# Substitutions in a helical minibinder against cytochrome c

The starting design was an 89-residue minibinder that laid three helices against a cytochrome c from Cytophagales.

Target sequence: MKKALLTLSLIAAVSFASTAQTSIPPKIQKLLQKNTCLACHNPDKKLVGPAYKDVMKEKKYKASEIVALIYKPNPKNWPGYPPMMAMPQVPKAEAEEIAKWITTLK

Starting design: GDNEEKILIKIILEAVEEIIEEAEKAVKKKASKGKSPKTPIVYYIIPEYKKIAKELKKKMDEEPTEEVAEEAANLAEAAKNLLLFVEDD

Here is the predicted structure of the unmutated complex.
Amino acid sequence: MKKALLTLSLIAAVSFASTAQTSIPPKIQKLLQKNTCLACHNPDKKLVGPAYKDVMKEKKYKASEIVALIYKPNPKNWPGYPPMMAMPQVPKAEAEEIAKWITTLK
Amino acid sequence: GDNEEKILIKIILEAVEEIIEEAEKAVKKKASKGKSPKTPIVYYIIPEYKKIAKELKKKMDEEPTEEVAEEAANLAEAAKNLLLFVEDD
């Protein structure tokens, strides 16, 4: 644990210097973390799932559509990525707040 | 060759492996206590992290660029978020 934490501190310093990253409002950051979204998604860069900005650029979803996809993902939308796991445990109000924020990304 | 990026990527990916092991240990500990609704999603995510790490190791061996280092750093941050999720009740 200590070795990994020290290494992560060094990595954070390097990442901080490299590129401008999308700022996530503190409330949204907490919702994304609580609901495991950040384990698979990043606003700027692809990971396990597509970057949120790429979702908006390519699909132009409305917030209600993103909420629906949180509960019933469609793997055909993103054939180059593993299927997103359905997230039935996410409270609807939190899904709506997350989705509304995603639609603001350019 | 230019090994600076390769050394950085290697260090980051070693940290990723350690974080994944800690997340696996944490979820197994909670599952043995019958408490973790988080087990299915963690077990789904971990193999994907290992796949990405394997791809990044290949890129490191073939063409270690700043972009590859950034990808490795993003994976490390995601793995940290997964570990924090598992440890949070």
């Amino acid at each position: 644990m200590k070795k990994a934490l020290l290494t992560l501190s060094l990595i954070a310093a390097v990442s901080f210097a490299s590129t401008a990253q999308t700022s996530i409002p503190p409330k949204i950051q907490k919702l994304l973390q609580k609901n495991t979204c950040l384990a698979c998604h990043n606003p700027d860069k692809k990971l396990v799932g597509p970057a949120y900005k790429d979702v908006m650029k390519e699909k132009k979803y409305k917030a209600s559509e993103i909420v629906a996809l949180i509960y019933k993902p469609n793997p055909k939308n993103w054939p180059g990525y593993p299927p997103m796991m359905a997230m039935p445990q996410v409270p609807k109000a939190e899904a709506e707040e997350i989705a509304k924020w995603i639609t603001t990304l350019k | 060759g230019d090994n600076e990026e390769k050394i950085l990527i290697k260090i980051i990916l070693e940290a990723v492996e350690e974080i994944i092991e800690e997340a696996e240990k944490a979820v197994k500990k909670k599952a043995s206590k019958g408490k973790s609704p988080k087990t299915p999603i963690v077990y789904y995510i971990i193999p994907e992290y290992k796949k990405i790490a394997k791809e990044l190791k290949k890129k490191m061996d073939e063409e270690p660029t700043e972009e590859v280092a950034e990808e490795a750093a993003n994976l490390a941050e995601a793995a940290k978020n997964l570990l924090l999720f598992v440890e949070d009740d």

On helix 2, binder I41 and Y44 rested against the target loop around M85, while I45, Y49 and I52 covered target A39, C40 and V48. Helix 3 ran from target K45 and L47 to Q33 and T36, and helix 1 met the target's N-terminal segment. All structures and effects on binding described here were computed, and none was tested by experiment.

## Trial 1: E to R at position 22, A to G at position 78

Binder E22 lay against target M1, and binder A78 against target A39 and L47. With both substitutions introduced, the prediction was tighter binding, and the variant became the working design.

R22 had no lasting target contact, and G78 only grazed target L38, A39 and L47. Binder N74 gained a hydrogen bond to the target K46 backbone. Removing a methyl group may have let helix 3 settle differently, but neither substitution could be credited alone.

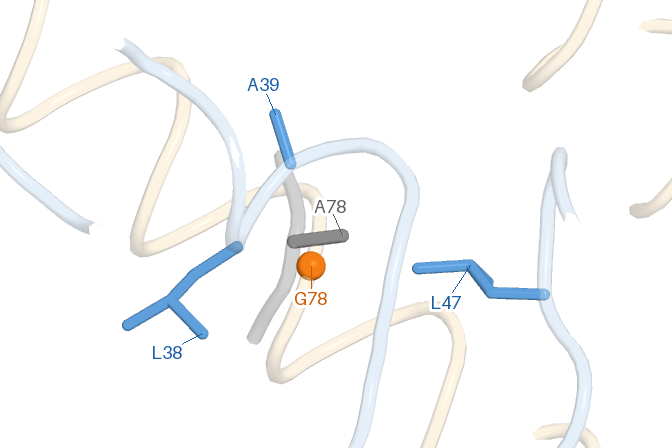
A to G at position 78 beside target L38, A39 and L47, with the old side chain gray, the new one orange and target residues blue. In every panel, a dashed line is a polar contact in that particular model; the description keeps to bonds found in a majority of the models.

## Trial 2: I to Q at position 41, E to Q at position 48

Binder I41 touched target M85, and binder E48 touched target V48 and P82. Relative to the working design, the pair was predicted to bind worse and was dropped.

Q41 reached target M85 and M87 and hydrogen-bonded to target Q89 and the A86 backbone, while Q48 kept the same partners. The pose shifted, however, and binder I52 and L75 lost target L47. The new polar bonds may not have repaid that lost hydrophobic contact.

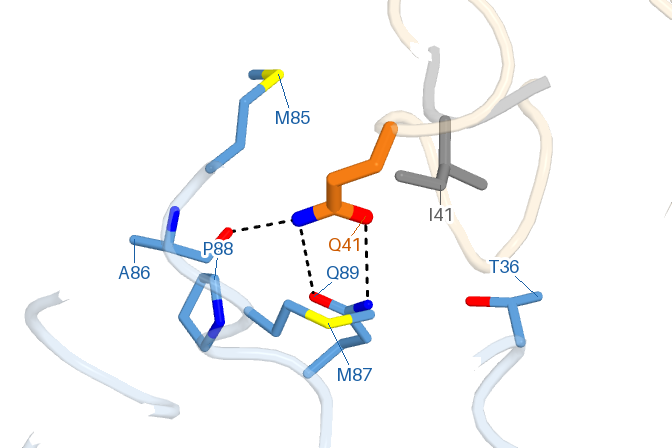
I to Q at position 41, with target M85, A86, M87 and Q89.

## Trial 3: I to L at position 52, A to Q at position 73

Binder I52 sat against target L47 and V48, while binder A73 had no regular partner. I read the prediction as a loss for binding and kept neither substitution.

Q73 met target V14 and hydrogen-bonded to target S18, but L52 held only target V48, and binder L75 also left target L47. Uncovering that leucine plausibly outweighed the additions.

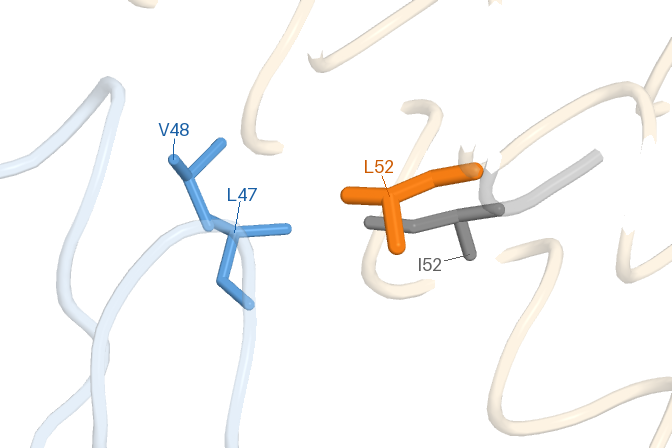
I to L at position 52, with target L47 and V48.

## Trial 4: I to L at position 45, E to R at position 77

Binder I45 rested on target C40, and binder E77 had no consistent contact. The pair was flagged as much looser than the working design in the prediction and set aside.

L45 only skimmed target A39, C40 and V48, and R77 hardly reached target S18 and N42. In the shifted pose, binder Y49 lost its packing against target A39, and binder N81 lost its backbone hydrogen bond with target Q33. Leucine's different branching may have fitted poorly, though the charge reversal could also have contributed.

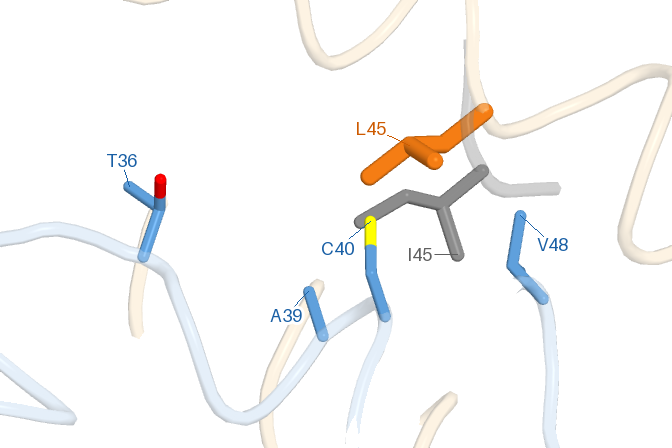
I to L at position 45, with target A39, C40 and V48.

## Trial 5: E to K at position 18, I to T at position 41

In the working design, binder E18 had no stable target partner, and binder I41 touched target M85. Introduced together, the substitutions were a large predicted setback and were discarded.

K18 found no partner either, and T41 merely brushed target M87. The binder moved, separating its I52 from target L47 and its L82 from target A39. Threonine was perhaps too small and polar for the methionine-rich loop.

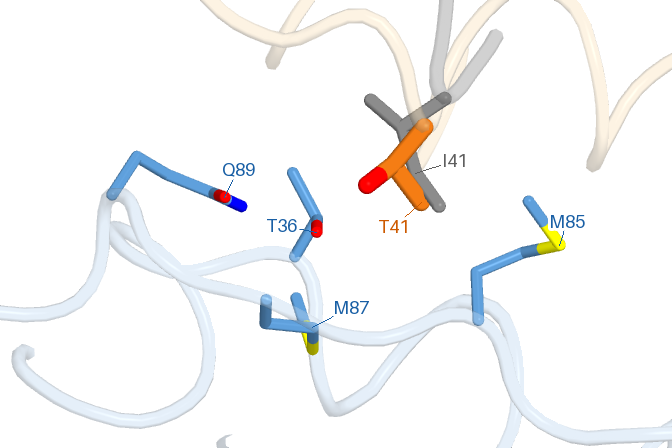
I to T at position 41, with target M85 and M87.

## Trial 6: E to G at position 18, F to V at position 85

Binder F85 lay across target K34 and T36, while binder E18 remained unengaged. This variant was a weaker predicted binder than the working design, which stayed unchanged.

G18 made no lasting contact, and V85 kept only target T36. As the pose shifted, binder N81 gained packing against target Q33 and binder I52 lost target L47. Glycine may have loosened helix 1, but the contacts did not single out a cause.

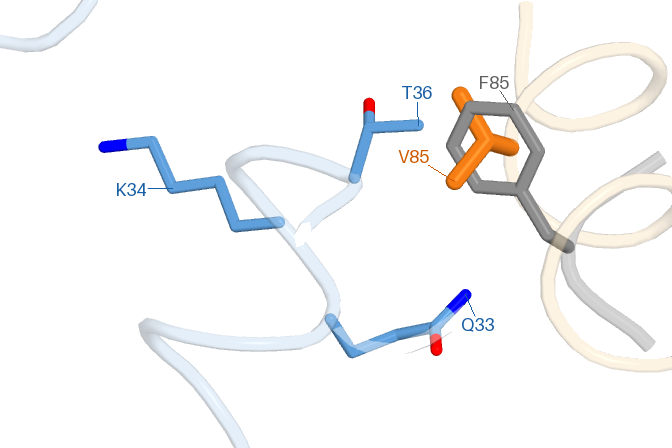
F to V at position 85, with target Q33, K34 and T36.

## Trial 7: Y to Q at position 49, N to V at position 74

Binder Y49 touched target A39 and V48 and hydrogen-bonded to the A39 backbone. Binder N74 touched target K45 and bonded to the K46 backbone. Introducing both substitutions gave tighter modelled binding, and they were carried forward.

Q49 preserved the backbone bond with less bulk. V74 gave up its bond but nestled among target N42, K45 and L47. Binder I45 added contact with target A39, and binder N81 with target Q33. Closer nonpolar packing was a likely reason, with the credit unresolved between the two positions.

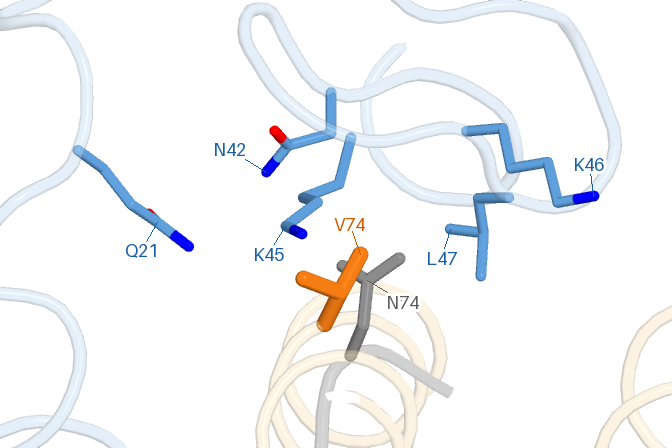
N to V at position 74, with target N42, K45, K46 and L47.

## Trial 8: L to K at position 75, K to R at position 80

Binder L75 leaned on target L47, and binder K80 hydrogen-bonded to target S15. Relative to the working design, the pair was expected to bind far worse and was not kept.

K75 still touched target L47 and bonded to the K46 backbone, but R80 had no steady partner. Despite gains elsewhere, binder I52 lost target L47 and binder F85 lost target K34. A positive charge beside target K45 and K46 may have been unfavorable, as may the loss of the S15 bond.

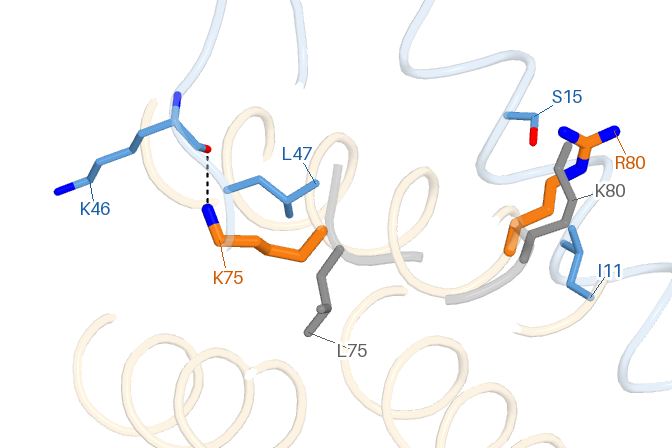
L to K at position 75 and K to R at position 80, with target S15, K46 and L47.

## Trial 9: I to V at position 19, E to R at position 67

Binder I19 touched target I11, and binder E67 had no persistent contact. As I saw it, the pair was a non-event for predicted binding, and the working design stood.

Neither V19 nor R67 engaged the target consistently, suggesting that this helix 1 contact had contributed little.

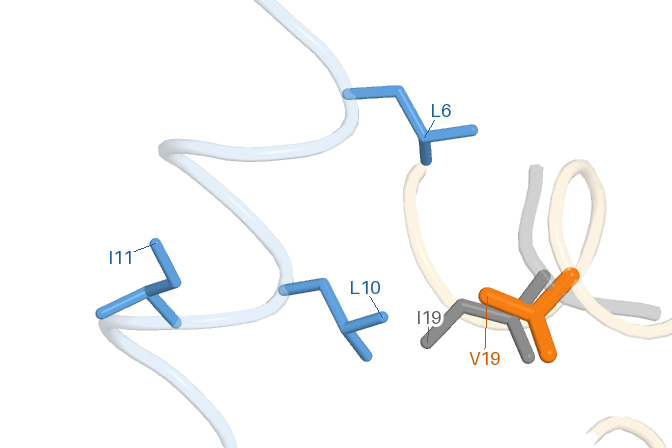
I to V at position 19, with target L6, L10 and I11.

## Trial 10: V to E at position 74, E to Q at position 77

Binder V74 contacted target N42, K45 and L47, and binder E77 by now hydrogen-bonded to target S15. The prediction flagged this pair as far looser than the working design, so it was dropped.

E74 bonded to target N42 and still touched target K45, but both it and binder I52 lost target L47. Q77 only grazed target V14, S15 and S18. Hydrophobic cover of L47 seemed to matter more than a polar bond nearby, although the lost S15 bond could also have counted.

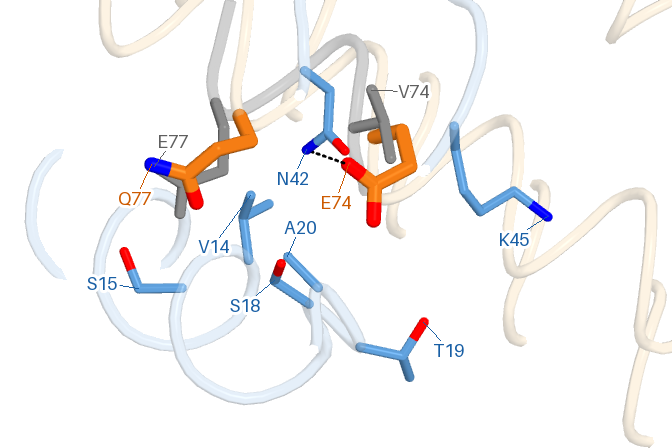
V to E at position 74 and E to Q at position 77, with target S15, N42 and K45.

## Trial 11: A to S at position 15, Y to L at position 44

Binder A15 touched target L10, while binder Y44 lay against target M85 and hydrogen-bonded to the P83 backbone. In this binder, the substitutions were a computed setback and were left out.

S15 met target I11 instead. L44 kept target M85 but had no hydroxyl to offer the backbone. That missing bond may have outweighed new contacts from binder T39 and P40 to target Q89 and M85.

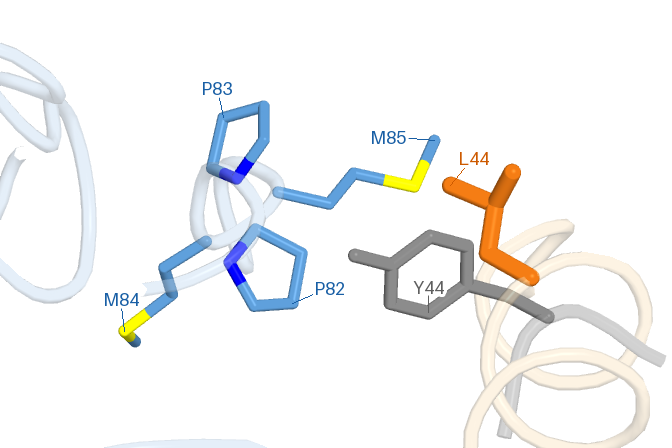
Y to L at position 44, with target P83 and M85.

## Trial 12: I to L at position 52, L to E at position 75

Binder I52 and L75 both touched target L47, with I52 also on target V48. The variant was modelled as a weaker binder than the working design and was not retained.

L52 kept both partners this time, whereas E75 scarcely reached target L47. A carboxylate was probably a poor neighbor for that leucine, though a cost at position 52 remained possible.

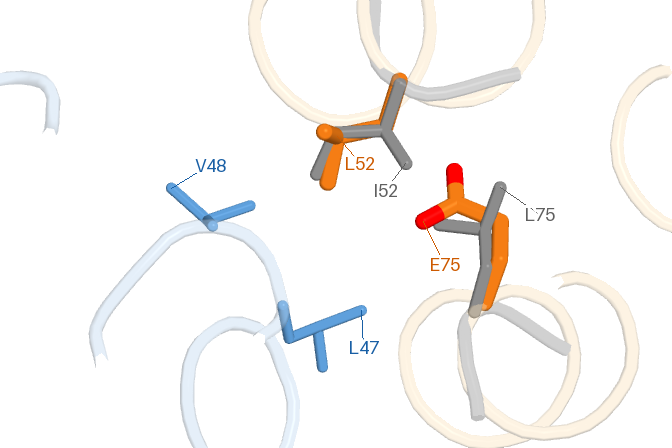
I to L at position 52 and L to E at position 75, with target L47 and V48.

## Trial 13: R to E at position 22, G to A at position 78

Binder R22 had no regular partner, and binder G78 lightly brushed target L38, A39 and L47. With the starting residues restored, predicted binding held about steady, and the working design kept R22 and G78.

E22 regained target M1 and A78 regained target A39, while a shifted pose brought helix 1 against target A4, L8 and I11. The advantage seen in trial 1 apparently depended on the surrounding sequence, in a way the contacts did not explain.

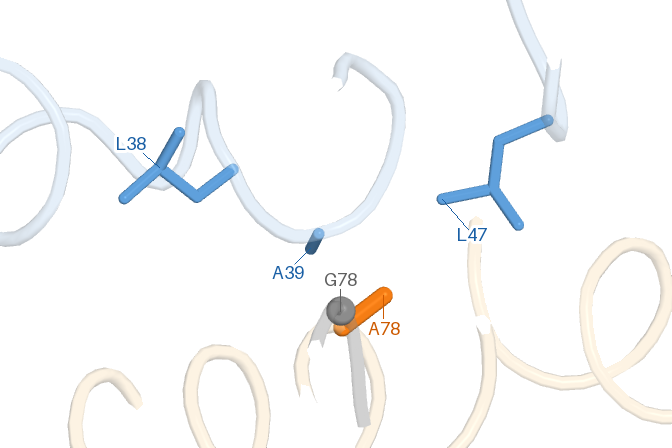
G to A at position 78, with target L38, A39 and L47.

## Trial 14: I to T at position 45, L to E at position 84

Binder I45 sat on target A39 and C40, and binder L84 just reached target Q33. Relative to the working design, the pair was predicted to bind far worse and was rejected.

The variant could not be placed reliably on the target, so its contacts were unknown. As in trial 4, the result suggested that this central site preferred isoleucine's shape and hydrophobicity, but neither trial isolated it.

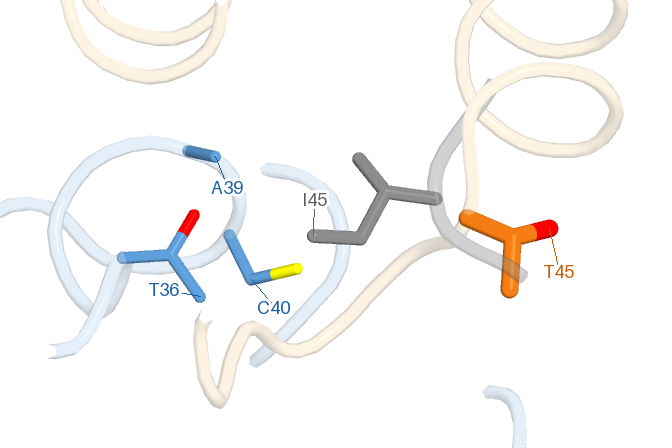
I to T at position 45, laid onto the earlier design's pose, with target T36, A39 and C40.

## Trial 15: E to Q at position 48, F to A at position 85

Binder E48 touched target V48 and P82, and binder F85 covered target K34 and T36. I read the computed result as a gain for binding, and both substitutions entered the working design.

Q48 kept the same partners, and A85 only skimmed target Q33 and T36. Binder K38 and N81 gained hydrogen bonds to the backbones of target K34 and L38, respectively, while binder V74 lost target N42. Removing the ring may have made room for those bonds, and a neutral amide may have suited its nonpolar neighbors. Q48 had also appeared in the losing pair of trial 2, so its own contribution was uncertain.

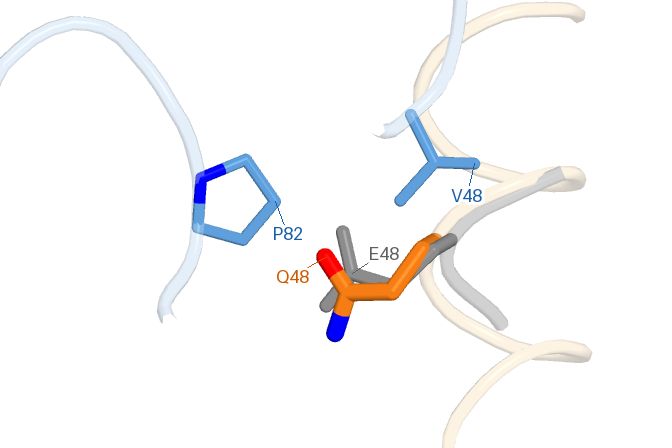
E to Q at position 48, with target V48 and P82.

## Trial 16: I to L at position 41, L to I at position 82

Binder I41 lay against target M85 and M87, and binder L82 against target A39. Introduced together, the substitutions were a large setback for predicted binding and were not adopted.

L41 kept both methionines, and I82 touched target T36 as well as A39. Binder N81 traded packing against target Q33 for packing and a backbone bond at target A39. These modest changes did not account for so large a loss.

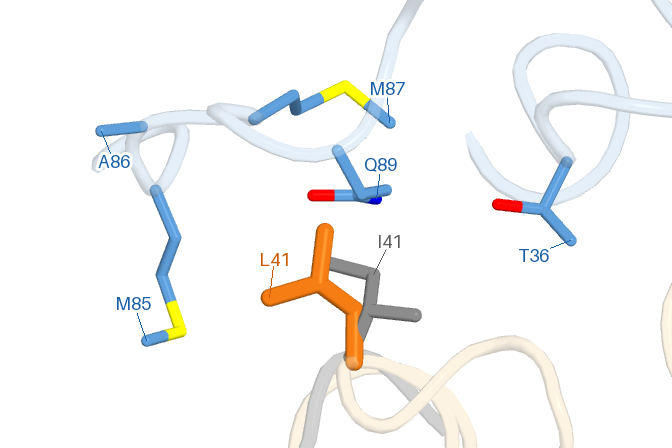
I to L at position 41, with target M85 and M87.

## The final design and what the target favored

The best design came from trial 15 and was predicted to bind far better than the start, with a confidently modelled interface. It carried R22, Q48, Q49, V74, G78 and A85.

Final design: GDNEEKILIKIILEAVEEIIERAEKAVKKKASKGKSPKTPIVYYIIPQQKKIAKELKKKMDEEPTEEVAEEAAVLAEGAKNLLLAVEDD

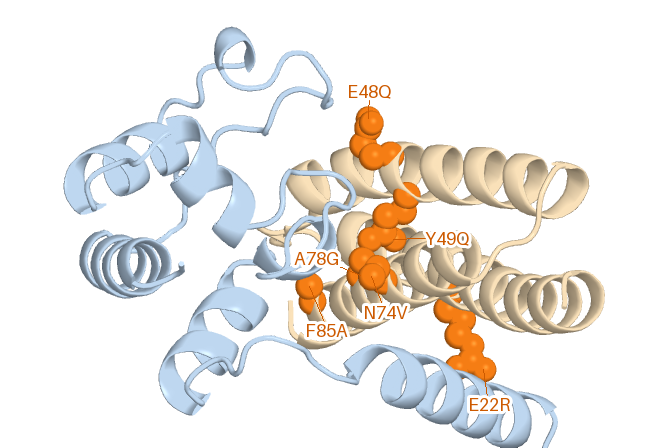
The final complex, with the target pale blue, the binder pale orange and side chains that differ from the start as orange spheres.

The predictions favored an interface carried by helices 2 and 3, although paired substitutions left each position's role an inference. Isoleucine suited binder position 41, against target M85 and M87, and position 45, against target A39 and C40, with binder L82 alongside. Nonpolar side chains at binder positions 52, 74 and 75 covered target L47, and thinning that cover repeatedly accompanied weaker predicted binding.

Around this core, the favored design reached the target backbone with hydrogen bonds from binder K38, Y44, Q49 and N81, and paired binder E70 with target K45. It accommodated a neutral amide at binder position 48 and small residues at 78 and 85. The predictions argued against charges at binder positions 74 and 75, against losing the hydroxyl at 44, and against replacing the isoleucines at 41 and 45 with polar residues or even with leucine.